The target is RNA polymerase subunit sigma-70 from Bacillota.

Target sequence: MDDREIIGLFWRRDPAALRETAAAYGARLHRLAAGILKNGEDAEEIVNDTYFKAWNAIPPEKPRFLFAYLAKICRFAAFDRLDRSQAAKRSAEIVELTAEMELCIPGDAVERQLESEEIARLLNRFLGTLSEESRRFFVLRYWYADSVRSISERCGVSESRIKVSLYRTRKKLRHYLESEDISL

Starting binder sequence: SPGYEKILRIHRKMIEFLIRDLRDYIEALRNGKGVAEAKRYFDKWLFAVKAVGEVLKDAENEAN

The two are predicted to dock like this:
Amino acid sequence: MDDREIIGLFWRRDPAALRETAAAYGARLHRLAAGILKNGEDAEEIVNDTYFKAWNAIPPEKPRFLFAYLAKICRFAAFDRLDRSQAAKRSAEIVELTAEMELCIPGDAVERQLESEEIARLLNRFLGTLSEESRRFFVLRYWYADSVRSISERCGVSESRIKVSLYRTRKKLRHYLESEDISL
Amino acid sequence: SPGYEKILRIHRKMIEFLIRDLRDYIEALRNGKGVAEAKRYFDKWLFAVKAVGEVLKDAENEAN
Repeated sequence: MDDREIIGLFWRRDPAALRETAAAYGARLHRLAAGILKNGEDAEEIVNDTYFKAWNAIPPEKPRFLFAYLAKICRFAAFDRLDRSQAAKRSAEIVELTAEMELCIPGDAVERQLESEEIARLLNRFLGTLSEESRRFFVLRYWYADSVRSISERCGVSESRIKVSLYRTRKKLRHYLESEDISL
Repeated sequence: SPGYEKILRIHRKMIEFLIRDLRDYIEALRNGKGVAEAKRYFDKWLFAVKAVGEVLKDAENEAN
């Protein structure tokens, strides 16, 4: 069943819309959510929430490409679930992200792997030298792409303090890169 | 400066890795296989490129 037929089911308020959507796109949506959340049970909940949100938005929405529309909802819901995890989970995520970065080594050509491994290890060592607060701000800013305002709201810290911390961390990174013996 | 030129070379290498991993991520999305792993590699280099890019911008501003 193509996208136009599925959208027609949504507009008619036919529950078959949800079955046909799951049949067409369920596996891809689950992979997307699981990639963000790293948890299959949490991913299943986000996919079901995606279907519920689509049911309430169509009508009046008329998406031209149904999967792209659903993927947008799914990504927002998955990231919103991560964001609602409070300070304890944010701290665990930051520690886990640092370890995950050590595991993310491009595994293609041997030559490319050696260069990328060296640079990746340097970055992981650098992150390990930061205080917990400085590392939190840096990871939120550059990994999660949070604005300084968003970091301020989530952490309960002024924007000015966050900007100063980020600037100092970038200066440390500059010095670290200048001082490390890297083969290029 | 020699330090600036070194960081610039590192940044260019990171951009090369980002472009490779973006291509691999697009291919993983098309095939529906290995998407999570490909995204992690891409996100790592995107993080590195953004962070080091701002280091270079800071250095340029300080030189002025």

All structures here were computed, so every effect on binding is a prediction rather than a measurement.

Round 1 made the substitution F47H in the binder's second helix, and computed binding went down. The phenylalanine had rested among the target's M101, L127, F138, Y142 and W143, a largely hydrophobic and aromatic group. The variant could not be placed reliably on the target, but a smaller, more polar histidine ring probably suited those surroundings less well. The starting design remained the parent sequence, the one on which further substitutions were made.

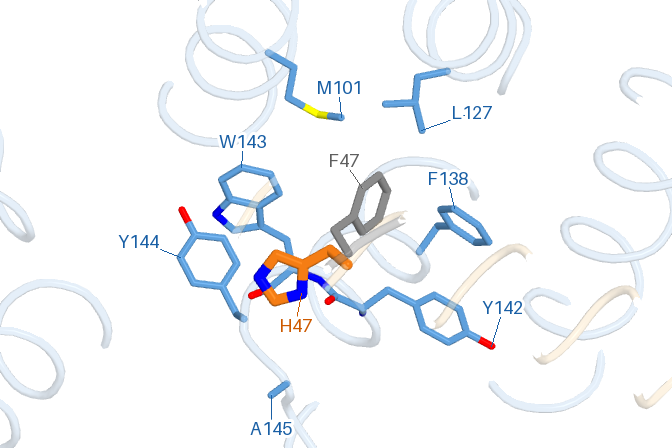
F47H is shown with the old side chain in gray, the new one in orange, and target residues including M101, L127, F138, Y142 and W143 in blue. These views use one predicted model apiece and draw its polar contacts as dashes; the description keeps to bonds found in a majority of the models.

In round 2, D58L, further along the same helix, brought a large predicted loss. The aspartate had lain against target Y167 and formed a salt bridge with target R170. No dependable bound arrangement emerged for the variant. Leucine cannot pair with a positive charge, so removing the bridge was a plausible cause, and the binder kept D58.

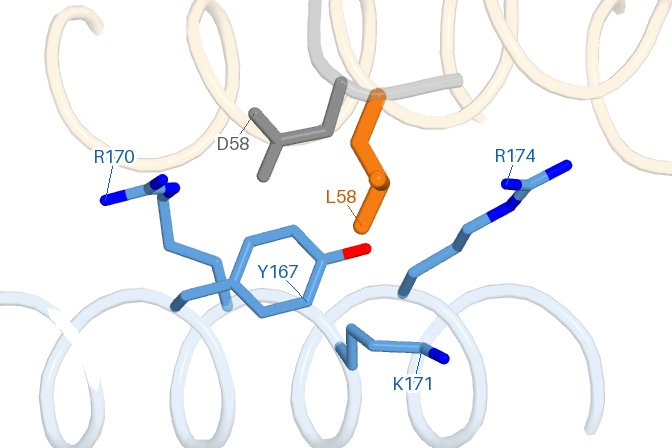
D58L appears beside target Y167, R170, K171 and R174.

Round 3 combined I10L in the first helix with Y41R and K50R in the second, and the modelled interface improved. At binder position 10, leucine kept the hydrophobic contacts with target L177 and I182 and exchanged L184 for I119. Binder Y41 had touched target P106, whereas its replacement found no lasting partner.

Binder K50 had simply leaned on target Y142. Arginine, whose guanidinium group can donate hydrogen bonds in several directions, kept that contact, bonded to the backbone of target Y142 and W143, touched P15 and formed a salt bridge with D14. That made K50R an attractive explanation, although this round could not separate the substitutions. All three entered the parent sequence.

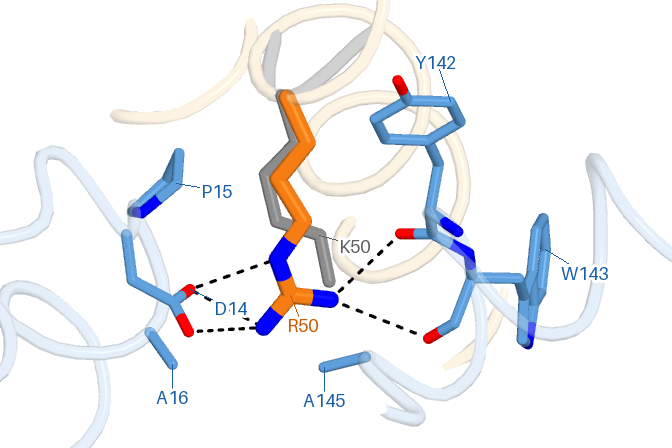
K50R is drawn with target D14, P15, Y142 and W143.

Round 4 reversed one of them with L10I, and computed binding was essentially unchanged. The binder shifted, and the isoleucine again met target L184 in place of I119 while retaining L177 and I182. Either branched hydrophobic residue seemed adequate, suggesting that the preceding gain owed more to Y41R, K50R or both. The parent sequence kept L10.

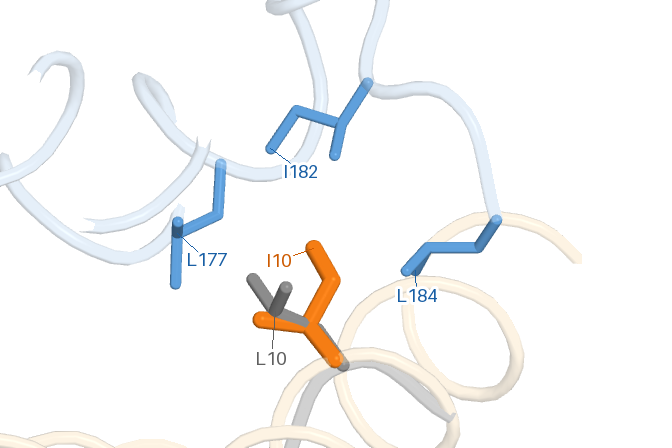
L10I is shown against target L177, I182 and L184.

With A51F in round 5, the modelled interface deteriorated sharply. This second-helix alanine had sat against the rings of target F138 and Y142. The variant's position on the target was uncertain, but a space that accommodated a methyl group probably had too little room for a phenyl ring. The substitution was dropped.

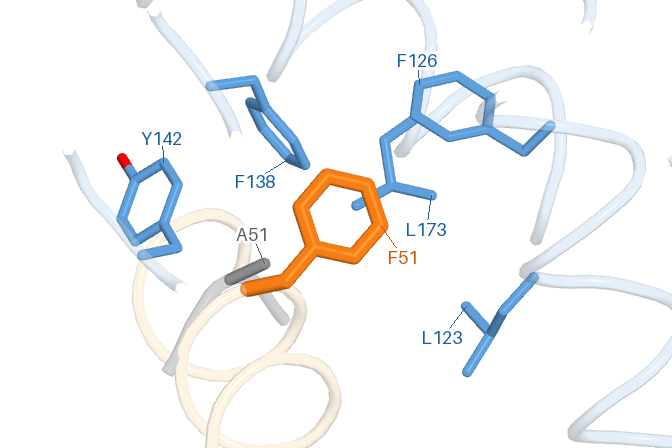
A51F appears among target L123, F126, F138, Y142 and L173.

Round 6 tried D58T, which underperformed in silico by a wide margin. The parent's aspartate lay against target R170 and paired with its charge, while the variant yielded no trustworthy complex. Threonine is small and polar but neutral, so polarity alone apparently could not replace the carboxylate. Binder D58 stayed.

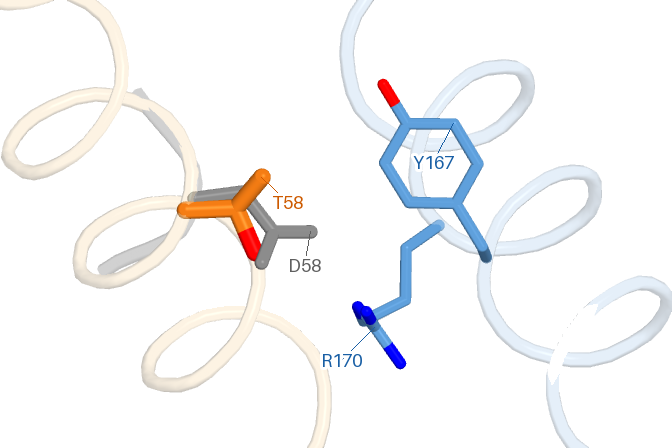
D58T is drawn next to target Y167 and R170.

Round 7 introduced I7V, F42E and R50Y, for a large predicted loss. Binder I7 had contacted target R174, L177 and E178, binder F42 had touched target R19, and binder R50 had bonded to target D14 and the backbone of Y142 and W143. Valine offers less hydrophobic surface, glutamate puts a charge where a ring was, and tyrosine lacks arginine's charge. With no reliable placement of the variant, none could be singled out, and all were discarded.

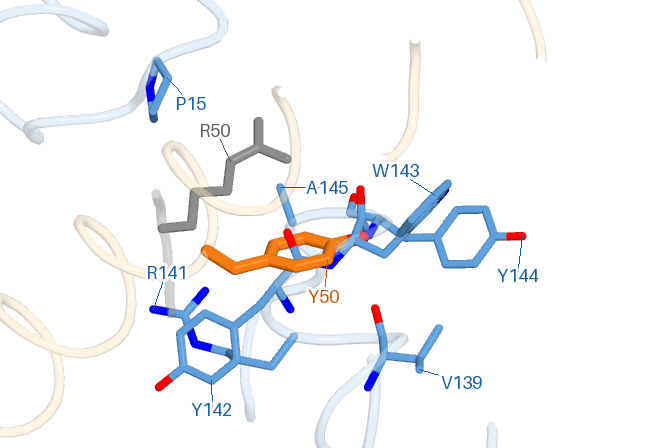
R50Y is shown near target P15, R141, Y142 and W143.

In round 8, Y25F, W45Y and R50V together sent computed binding down. Binder W45 had covered target S116, I119 and A120; the smaller tyrosine gained a hydrogen bond to the S116 backbone but no longer reached A120. Valine at binder position 50 lost the arginine's polar bonds and, as the binder moved, touched target K72. Binder position 25 went from grazing target R19 to contacting G35, and binder K13 lost its salt bridge with target E115. Any of these changes might have contributed, and the parent sequence stood.

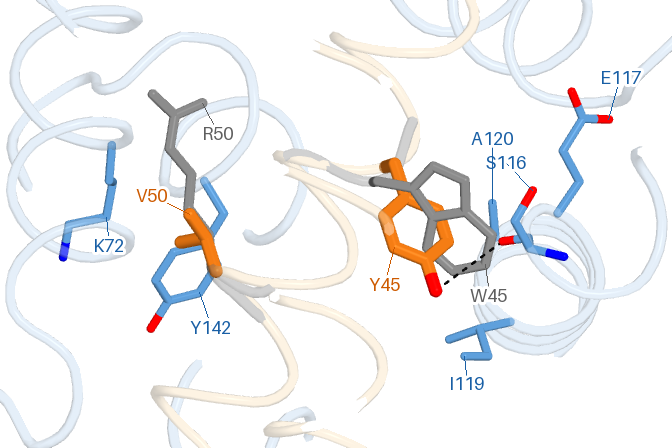
R50V and W45Y appear with target K72, S116, I119, A120 and Y142.

Round 9 made A51L, V55I and E62F along the second helix, and the modelled interface deteriorated severely. In the parent, binder A51 faced target F138 and Y142, and binder V55 nestled against target R170, L173 and R174. Binder E62 made a hydrogen bond to target Y167 and a salt bridge with R174. The new contacts could not be established, but extra bulk at two close-fitting positions and the loss of an acid were both plausible liabilities. Nothing was carried forward.

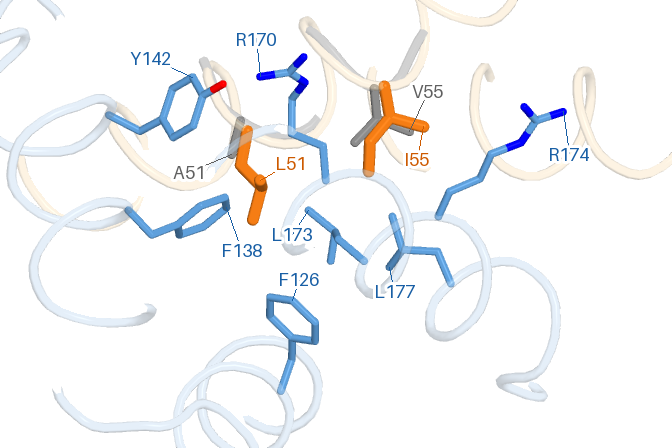
A51L and V55I are shown facing target F138, Y142, R170, L173 and R174.

D43L, in round 10, gave a predicted loss. This second-helix aspartate had touched target W143 and formed a salt bridge with target R19. Leucine preserved only the W143 contact, and the binder shifted, its first helix losing contacts with target P15, F52 and W55. A more hydrophobic neighbor for the tryptophan apparently did not make up for these losses, so binder D43 was retained.

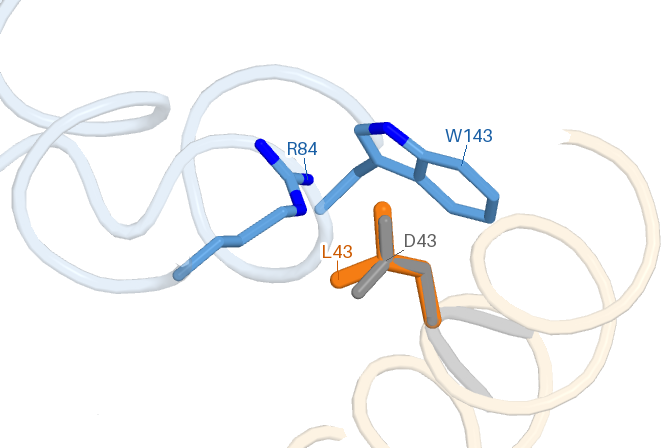
D43L is drawn with target R84 and W143.

Round 11 joined R40S, A48G and A51L, and computed binding fell steeply. Binder R40 and A48 had only brushed target W143 and L123, respectively, and their replacements made no consistent contact. Binder L51 still met target F138 and Y142, but the binder sat differently. The leucine may have crowded the interface, and glycine may have destabilized the second helix, though their effects could not be separated. The set was rejected.

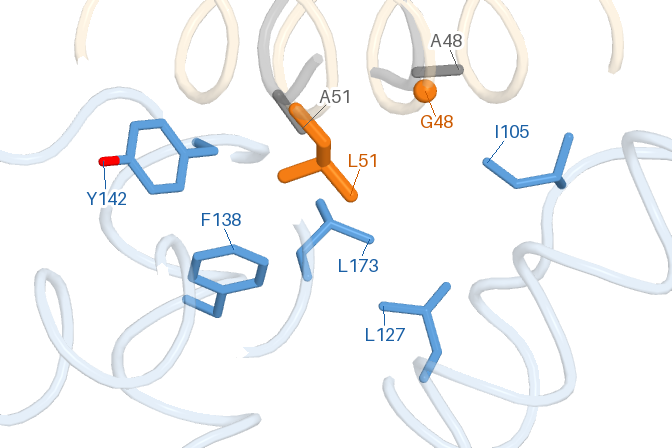
A51L and A48G appear near target I105, L127, F138, Y142 and L173.

Round 12 tested K44F, which far outperformed the parent sequence in silico. This second-helix lysine had contacted only target W143. Phenylalanine kept that neighbor and also reached target C104, A120 and L123. The likely explanation was that a broad, uncharged ring filled a hydrophobic recess that lysine had left largely unused. The gain came despite losses elsewhere, including a hydrogen bond from binder R20 to target S116, and F44 became part of the parent sequence.

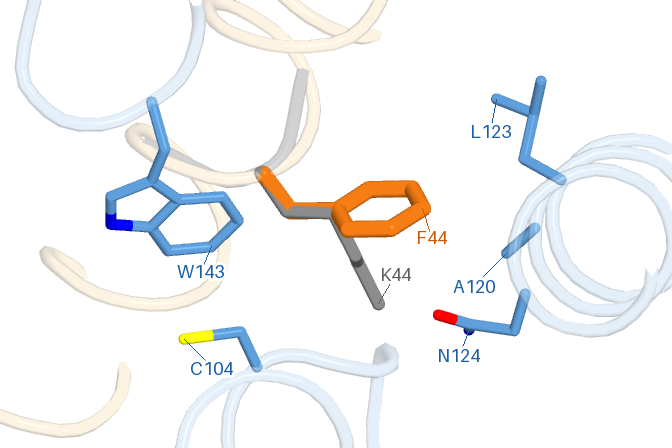
K44F is shown among target C104, A120, L123, N124 and W143.

In round 13, K6H, A51L and D58R produced a large predicted loss. Near the start of the first helix, binder K6 had donated hydrogen bonds to the backbone of target L177, E178 and E180; the shorter histidine only skimmed that region. Binder L51 added a contact with target L173, while binder F47 lost touch with target F138. At binder position 58, arginine replaced the salt bridge to target R170 with a close approach of two positive charges. Each change offered a possible cause, and none was kept.

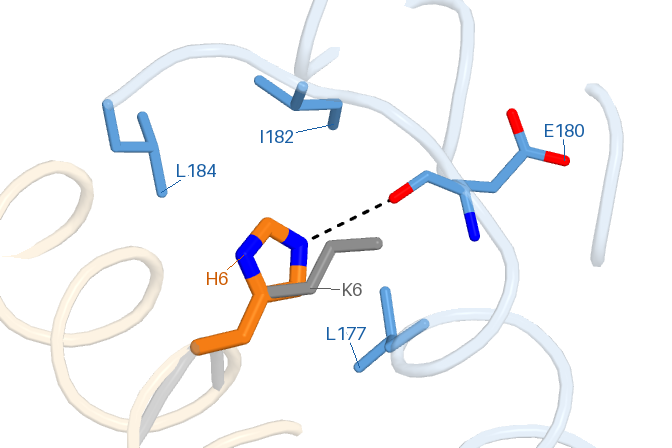
K6H is drawn beside target L177, E180, I182 and L184.

Round 14 made F44M, and the modelled interface deteriorated. Methionine still touched target C104 and W143 but gave up A120 and L123. Like the original lysine, it is a flexible chain, and the comparison suggested that the recess rewarded the ring's breadth as well as its hydrophobicity. The binder kept F44.

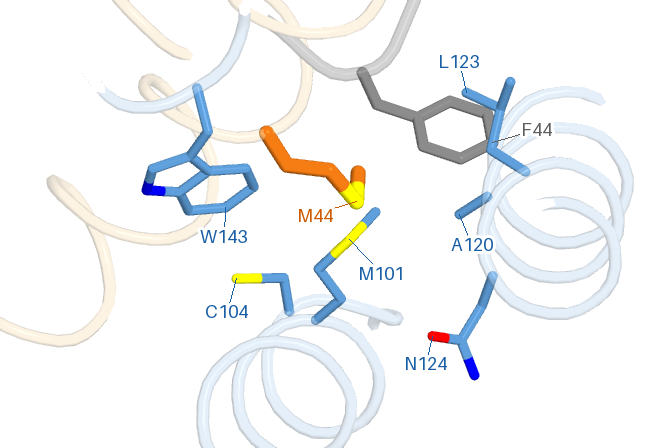
F44M appears with target M101, C104, A120, L123 and W143.

Round 15 brought in K39A, D58S and A59L, and computed binding dropped a long way. Binder position 39, previously without a stable partner, just grazed target R75, and leucine at binder position 59 made fuller contact with target R174 than alanine had. Binder S58, however, no longer engaged target R170. Nearby, binder E54 lost its bonds to target Y142 and R170, and binder E62 its hydrogen bond to target Y167. This fitted a need for the aspartate without isolating it, and the parent sequence was unchanged.

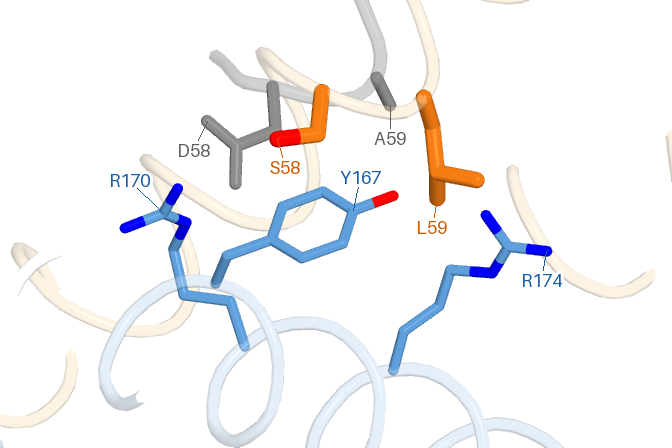
D58S and A59L are shown by target Y167, R170 and R174.

The round 16 variant, carrying Y25K, R50W and D58Y, underperformed in silico. The binder shifted, and its previously unengaged position 25 touched target N48. Binder W50 spread across target R19, R141, Y142 and A145 but lacked arginine's hydrogen bond to the Y142 backbone. Binder Y58 lay against target R170 without a salt bridge. The added contacts may have softened the cost of removing the aspartate, but the substitutions were not adopted.

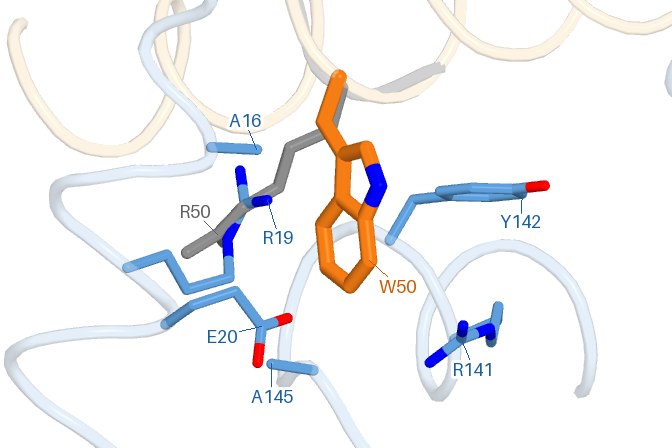
R50W is drawn with target R19, R141, Y142 and A145.

E54N, in round 17, left computed binding about level. The second-helix glutamate had made a hydrogen bond to target Y142 and a salt bridge with target R170. In a shifted complex, asparagine lost both and simply rested on Y142. Those bonds thus seemed dispensable, perhaps because binder D58 was still there to pair with the arginine. The parent sequence retained E54.

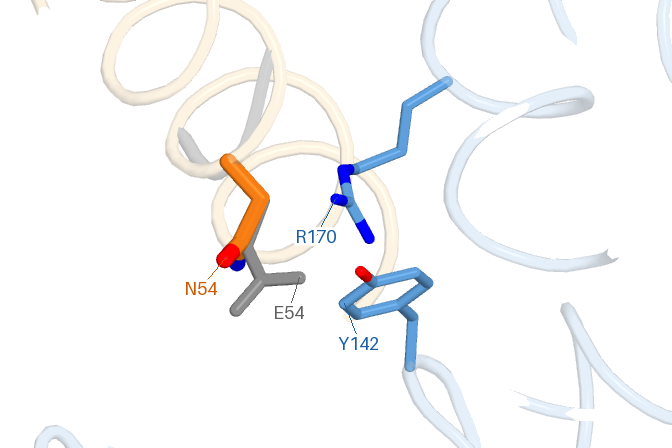
E54N appears alongside target Y142 and R170.

Round 18 made K39R, with no clear predicted gain or loss. Neither basic side chain held a contact with the target from this second-helix position, which probably explained the indifference. Binder R20 regained its hydrogen bond to target S116 without evident benefit, and binder K39 stayed.

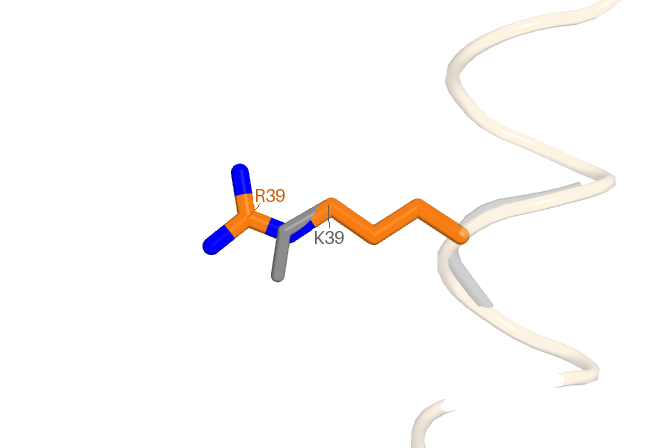
K39R is shown with no target residue near enough to be drawn.

The best design overall came from round 12 and carried I10L, Y41R, K44F and K50R. It far outperformed the starting design in silico, and its interface was predicted with confidence.

Final binder sequence: SPGYEKILRLHRKMIEFLIRDLRDYIEALRNGKGVAEAKRRFDFWLFAVRAVGEVLKDAENEAN

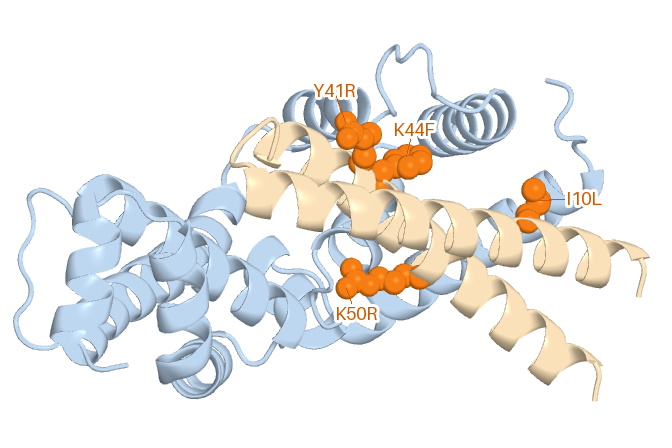
The whole final complex is shown with the target in pale blue, the binder in pale orange, and the side chains changed by I10L, Y41R, K44F and K50R as orange spheres.

For this target, the predictions favored an aromatic core on the binder's second helix. Binder F44 lay against target C104, A120, L123 and W143, and binder F47 against target M101, L127, F138, Y142 and W143. Lysine or methionine at the former and histidine at the latter did less well. Binder W45 covered target S116, I119 and A120, and binder R50 bonded to the target's Y142 backbone, though neither was tested alone. Next to this core, the models preferred a small alanine at binder position 51: every variant with phenylalanine or leucine there suffered a large predicted loss, although only phenylalanine was tried by itself.

Toward the end of that helix, the predictions favored acidic side chains facing the target's basic R170, K171 and R174. The evidence was strongest for binder D58, where neutral replacements were costly even alone; binder E62 was changed only in combination, and binder E54 tolerated asparagine. On the first helix, leucine or isoleucine served at position 10 against target L177 and I182, while binder K6 supplied hydrogen bonds to the target's backbone. The changes the models argued against most clearly were shrinking the core rings, enlarging binder A51, and taking the negative charge from binder D58 or, at a smaller cost, D43.